Mutating a helical minibinder against Immunity protein 70

Target, Immunity protein 70 from Lachnospiraceae (possibly a single domain): MELYLAKTLDGMKKYGPIYDLSMEPAERVESYQFGFEENEWLLDNVIDGINAECDTLLDDGDYDFISADKCKALKDYLKKMDKSMIPSEYHEVIQKLIEFSDKAIEYGTGMAIDL

Starting binder: QRERNEEESRRLRERREVLARQAGGGSEEVYEEAKAVYDEAQAAGLEAERIAMLEVLRVAKRALVRYRRAQR

This is the structural model for those sequences.
């Protein structure tokens, strides 16, 4: 279960709306690995909001790509979440989602969520 | 009005039925057409057809990812 951030999309194949970042080397794609407990919590509390804000179709076991032009909406959604209502064990994955959305905007690329 | 809405709904449903049979094949063209039909239903306010089309679109997207990951 991973987040992916594209440092560049140059030379990558696109399949419909998807860039599959999971097979790219570390010099092209940054990754963040998270466990089953984080995955379950995201599915229960966050993923429906991401789908609504980013026009994605994520569910359990799914992969989707979020282009840079949708990463502002992603970041805004995540920052509206009340941090005091987020259990401390999930703060890191939320901060990584925000960090990757910011960097995707900066790079003009995108990010992916692999549940 | 009502007659135009019924004709448009019927047209979109016929397109959806064809796409539903093709959705599992991992075709980019099928995904793109499914998205187009979904967008048309949404623009026309045809909520029942939009919801039905969303299911076809979900199947097509999952197949697209699965099929492309299996390719070399």
């Amino acid at each position: 279960m991973e987040l992916y951030l594209a440092k560049t999309l140059d030379g990558m194949k696109k399949y419909g709306p998807i860039y599959d970042l999971s097979m790219e080397p570390a010099e092209r794609v940054e990754s963040y690995q998270f466990g089953f407990e984080e995955n379950e919590w995201l599915l229960d509390n966050v993923i429906d909001g991401i789908n609504a804000e980013c026009d994605t179709l994520l569910d359990d076991g799914d992969y989707d790509f979020i282009s840079a032009d949708k990463c502002k909406a992603l970041k805004d959604y995540l920052k509206k979440m009340d941090k005091s209502m987020i259990p401390s064990e999930y703060h890191e994955v939320i901060q990584k989602l925000i960090e990757f959305s910011d960097k995707a905007i900066e790079y003009g690329t995108g990010m992916a969520i692999d549940l | 009005q009502r007659e135009r809405n019924e004709e448009e709904s019927r047209r979109l449903r016929e397109r959806r039925e064809v796409l539903a049979r093709q959705a599992g094949g991992g075709s980019e063209e099928v995904y793109e057409e499914a998205k187009a039909v979904y967008d048309e239903a949404q623009a026309a306010g045809l909520e029942a057809e939009r919801i039905a089309m969303l299911e076809v679109l979900r199947v097509a997207k999952r197949a697209l990812v699965r099929y492309r990951r299996a390719q070399r």

The target site combines loop residues, including Y15, G16, P17, I18, D20, M23 and L57, with strand residues G61 to D64 and D114. It offers hydrophobic patches amid many aspartates, and the binder meets it with helices 2 and 3. All structures here are models, and every effect on binding is judged from a predicted interface rather than measured.

1. E28P is predicted to stabilize the complex. In binder helix 2, glutamate packs on target Y15 and hydrogen-bonds to the target G16 backbone. Proline keeps only the packing, but binder Y67 and the binder G26 backbone now engage target Y15 too. Its rigid ring may help position this segment. P28 is carried forward.

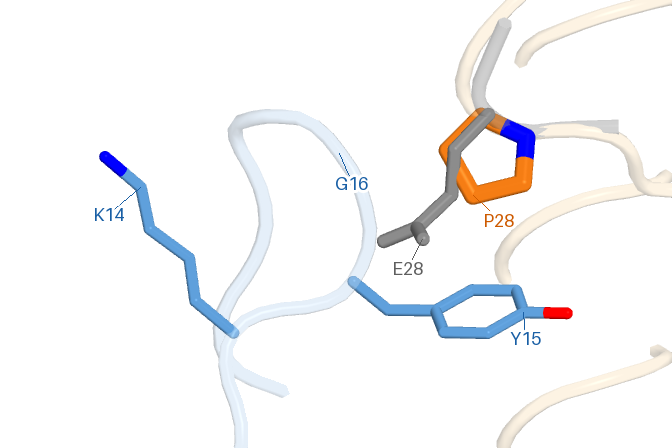
E28P beside target K14, Y15 and G16, with the old side chain gray, the new one orange and target residues blue. Dashes in these pictures mark polar contacts in a single prediction; some don't hold up in repeat predictions, and the text doesn't count them.

2. R62F ranks worse than the best design so far and is dropped. This helix 3 arginine forms a salt bridge with target D62, which phenylalanine cannot do. The variant has no reliable docked model, so the cause remains uncertain.

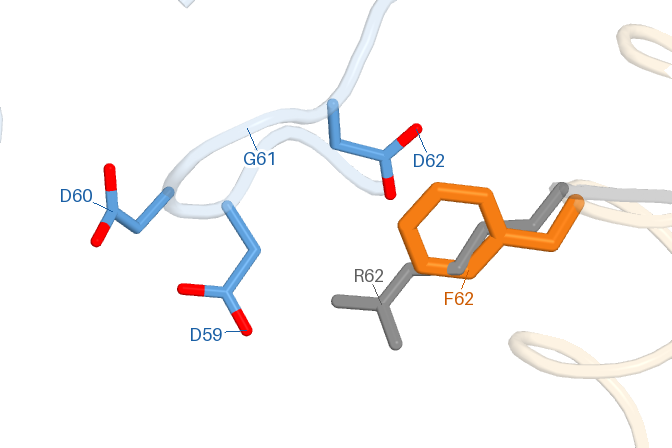
R62F near target D59 to D62.

3. K61M is predicted to boost binding and is kept. The helix 3 lysine hydrogen-bonds to the backbone of target L57 and Y63. Methionine gives up those bonds and packs on target P17, I18 and L57, while binder L64 reaches target I18. Hydrophobic contact seems to compensate here.

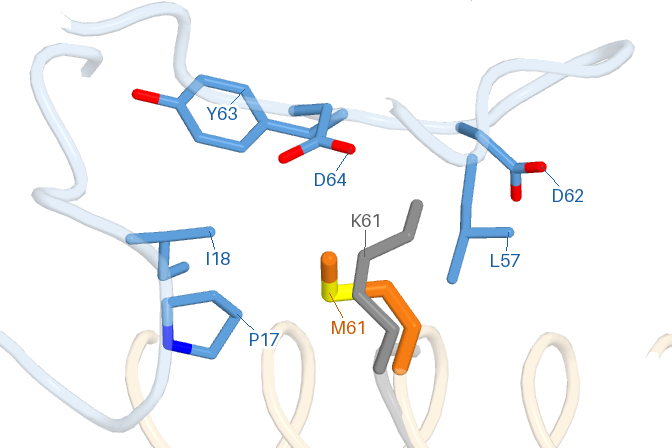
K61M among target P17, I18, L57 and D62 to D64.

4. Q42E+M61K ranks far worse and is discarded. Position 42, in helix 2, makes no lasting target contact as either residue. The restored lysine packs only on target L57, without its earlier hydrogen bonds, and binder L64 and Y67 lose packing on the target loop. Lysine may be poorly seated, although the mutations are not tested separately.

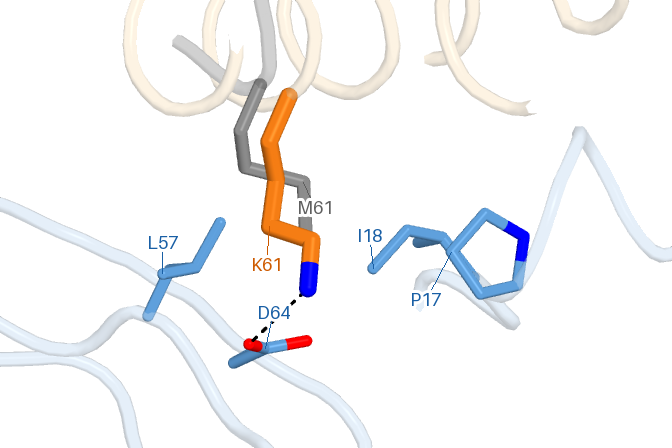
M61K in trial 4, with target P17, I18, L57 and D64.

5. M61K+R68M+R72Q is predicted to stabilize the complex, and all three mutations stay. This time lysine recovers its backbone hydrogen bonds and forms a salt bridge with target D62. In helix 3, R68 packs only on target Y15, whereas methionine also reaches target I18, D20 and Y63. The terminal residue 72 packs on target M23 before and after. No single mutation can be credited, but the contrast with trial 4 suggests that K61 depends on its surroundings.

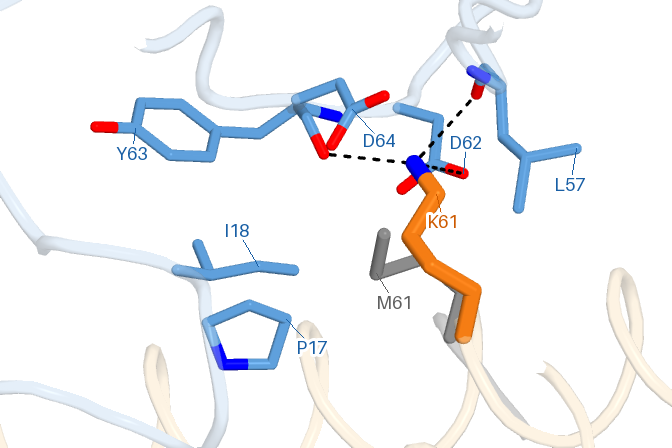
M61K in trial 5, with target P17, I18, L57 and D62 to D64.

6. E32M+Q42E ranks better and becomes the best design so far. Methionine in helix 2 packs on target G16, as glutamate did, and E42 stays out of contact. Binder K61 gains a salt bridge with target D64, and binder R69 a hydrogen bond to the target G61 backbone. An uncharged side chain may lie more comfortably against glycine, though neither mutation is isolated.

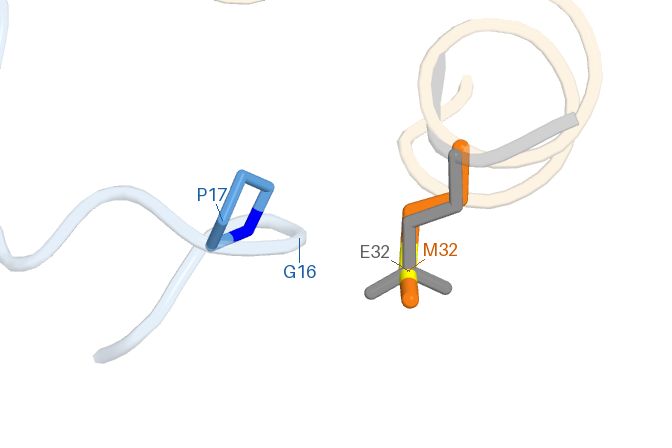
E32M beside target G16 and P17.

7. R62F, in this newer background, leaves predicted binding about the same and is not adopted. Arginine now pairs with target D59 and hydrogen-bonds to the target D60 backbone, while phenylalanine only grazes target G61 and D62. Taken with trial 2, this suggests that the value of arginine's polar contacts varies with the rest of the interface.

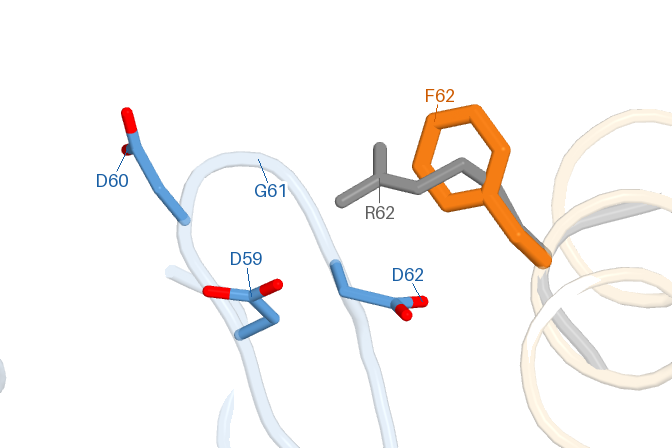
R62F in trial 7, near target D59 to D62.

8. Y31E+L54A is predicted to diminish binding greatly, and both are dropped. Residue 31, in helix 2, still packs on target P17, and residue 54, in helix 3, still only brushes target L57. Binder K61, however, loses its salt bridge with target D62 and its bond to the target L57 backbone. An aromatic ring probably suits proline better than a carboxylate does, and alanine may loosen the binder's own packing. Either could be responsible.

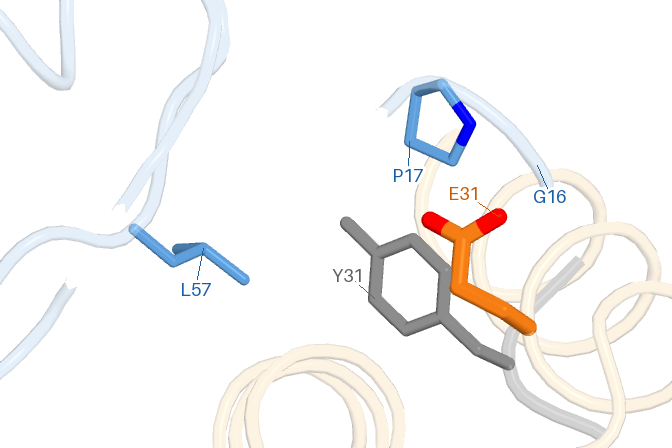
Y31E with target G16, P17 and L57.

9. L57I ranks worse, so leucine stays. Binder L57, in helix 3, packs on the target's own L57, which isoleucine hardly reaches. Branching closer to the backbone apparently spoils the fit, even with size and hydrophobicity unchanged.

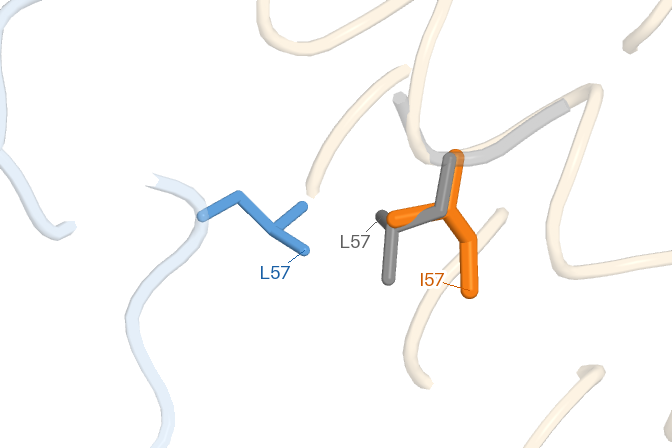
Binder L57I opposite target L57.

10. K61T+L64K+R69Y ranks far worse and is discarded. These helix 3 mutations replace the lysine that pairs with target D62 and D64, the leucine on target Y15, and the arginine that pairs with target D114. No dependable pose emerges. Losing salt bridges and placing charge against an aromatic ring are plausible causes, but cannot be separated.

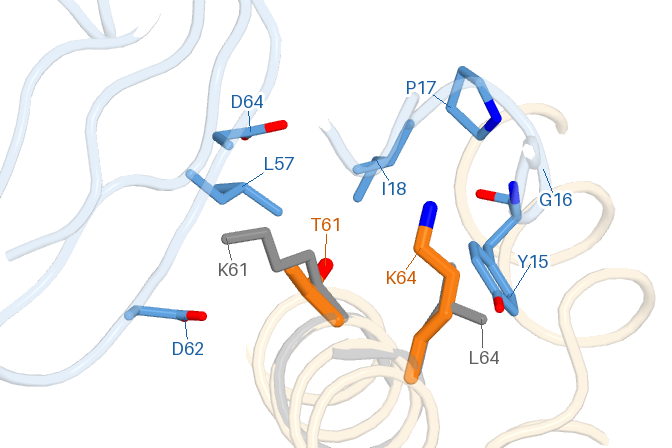
K61T and L64K, laid onto the earlier design's pose, with target Y15 to I18, L57, D62 and D64.

11. L57I+K61N is predicted to destabilize the complex severely and is not kept. Again the binder cannot be placed with confidence. Isoleucine is already unfavorable alone, and asparagine, short and neutral, probably cannot reproduce lysine's packing or its reach to the target aspartates.

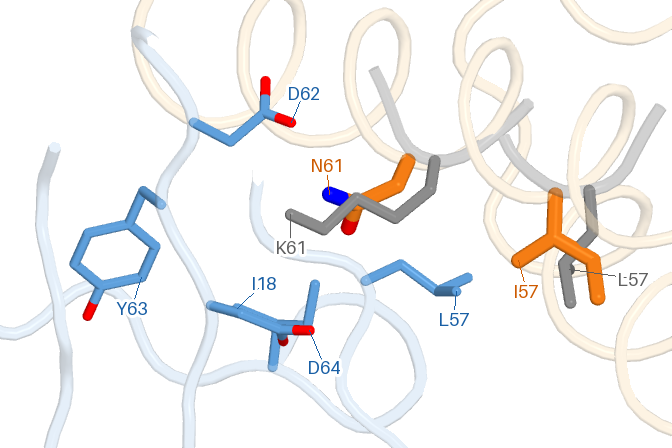
K61N and L57I near target I18, L57 and D62 to D64.

12. R62P is predicted to diminish binding, so arginine remains. Proline loses the contacts with target D59 and D60. Binder L57 leaves target L57, and binder K35 exchanges its salt bridge with target D55 for packing on target P17. Since phenylalanine is tolerated in this background, distortion of helix 3 is a likelier explanation than lost charge alone.

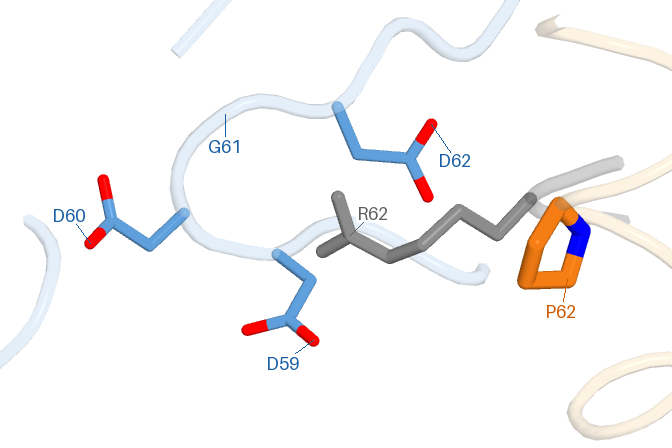
R62P near target D59 to D62.

13. M53P ranks far worse and is dropped. Neither residue makes a persistent target contact, and the interface changes little, although binder R69 loses its bond to target G61. The contacts do not explain so large an effect. Proline lacks a backbone amide hydrogen and may disrupt helix 3.

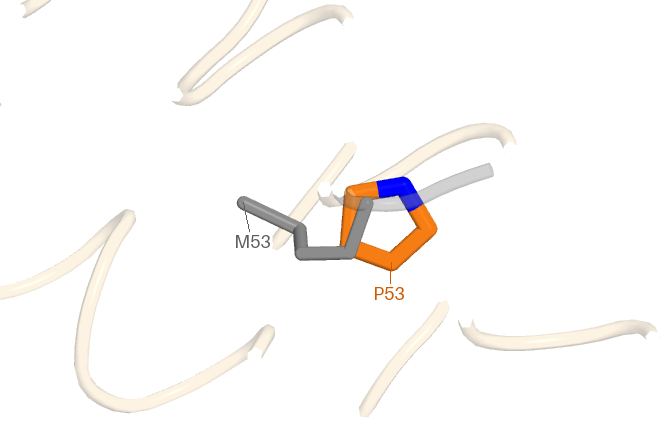
M53P, with no target residue close enough to draw.

14. K61Y is predicted to destabilize the complex greatly, and lysine is retained. Tyrosine packs on target I18, L57 and D64 and hydrogen-bonds to that aspartate, but lysine's salt bridges and backbone bonds disappear. Binder R62, R69 and Q72 also lose hydrogen bonds. Given methionine's earlier gain, the problem may be a bulky, rigid ring where a flexible chain fits.

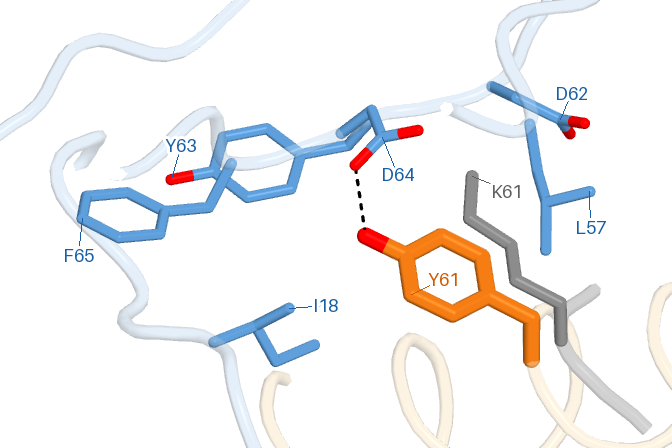
K61Y among target I18, L57 and D62 to F65.

15. M68W ranks far worse and is not adopted. Methionine spans target Y15, D20 and Y63. Tryptophan reaches target K13 in place of Y63, while binder M32 and K61 lose packing. The large ring seems to shift the binder out of position.

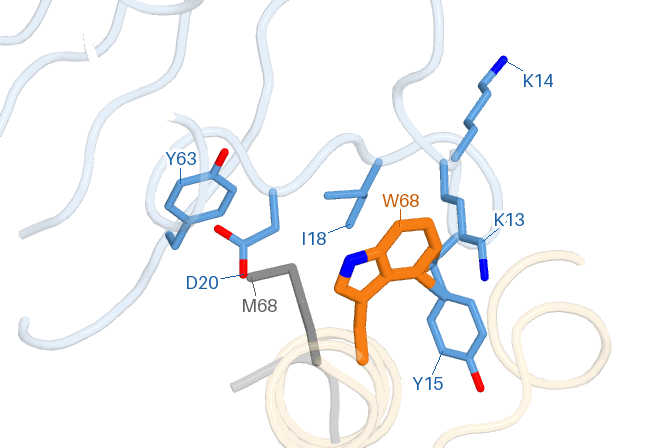
M68W with target K13 to Y15, I18, D20 and Y63.

16. E3R+M68E is predicted to diminish binding sharply and is discarded. Position 3, in helix 1, has no regular target contact before or after. E68 loses methionine's packing on target Y63 and puts negative charge beside target D20. That repulsion is the likelier cause, though E3R is not tested alone.

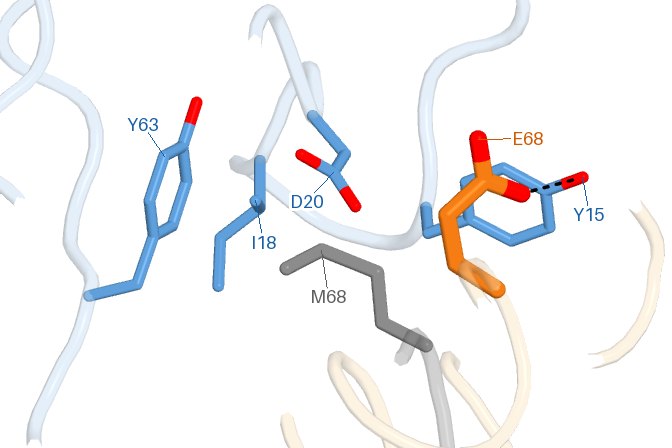
M68E with target Y15, I18, D20 and Y63.

17. Q72H is predicted to boost binding and is kept. At the binder's tip, histidine preserves glutamine's hydrogen bonds to target D20 and S22 and its packing on target M23. It also packs on target D20, so the ring probably helps by adding contact surface without sacrificing polar bonds.

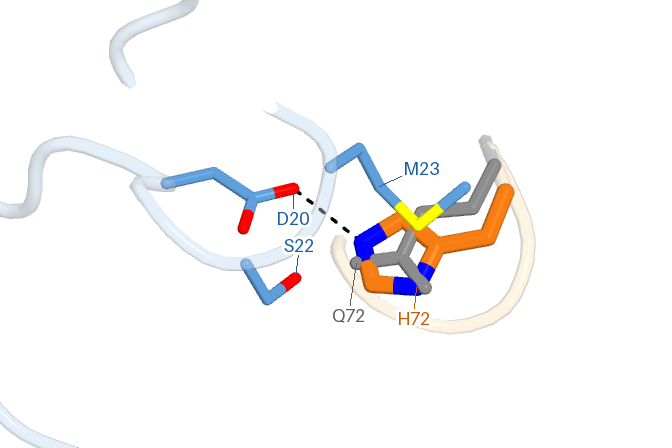
Q72H with target D20, S22 and M23.

The best design overall carries E28P+E32M+Q42E+R68M+R72H relative to the start. It ranks far better than the starting binder, and its interface is predicted with confidence.

Final binder: QRERNEEESRRLRERREVLARQAGGGSPEVYMEAKAVYDEAEAAGLEAERIAMLEVLRVAKRALVRYMRAQH

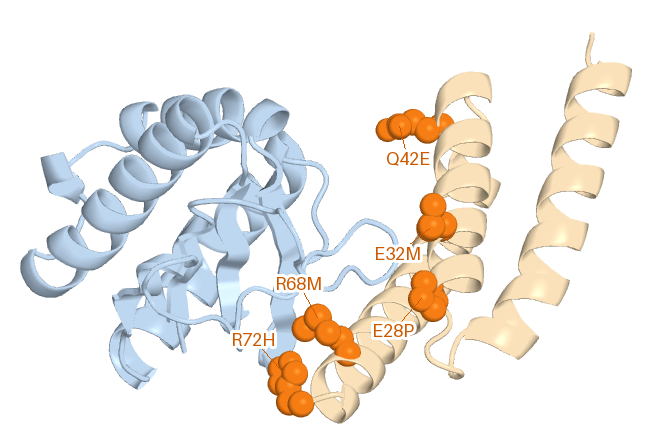
The final complex, with the target pale blue, the binder pale orange and side chains that differ from the start as orange spheres.

Against this target, the predictions favor a long, flexible side chain at binder position 61. In the final setting this is lysine, which packs on target L57, bonds to the target backbone and pairs with target D62 and D64. Hydrophobic binder residues surround it: leucine at 57 on target L57, Y31 on target P17, M32 on target G16, L64 and Y67 on target Y15, and methionine at 68 between target Y15 and Y63. Binder K35 and R69 supply positive charge for target D55 and D114, while position 62 is more forgiving. Proline is favored at 28, and histidine at 72 for target D20, S22 and M23.

The predictions argue against proline within helix 3, isoleucine at 57, tyrosine at 61 and tryptophan at 68. On the weaker evidence of combined mutations, they also disfavor short side chains at 61 and acidic ones at 31 or 68.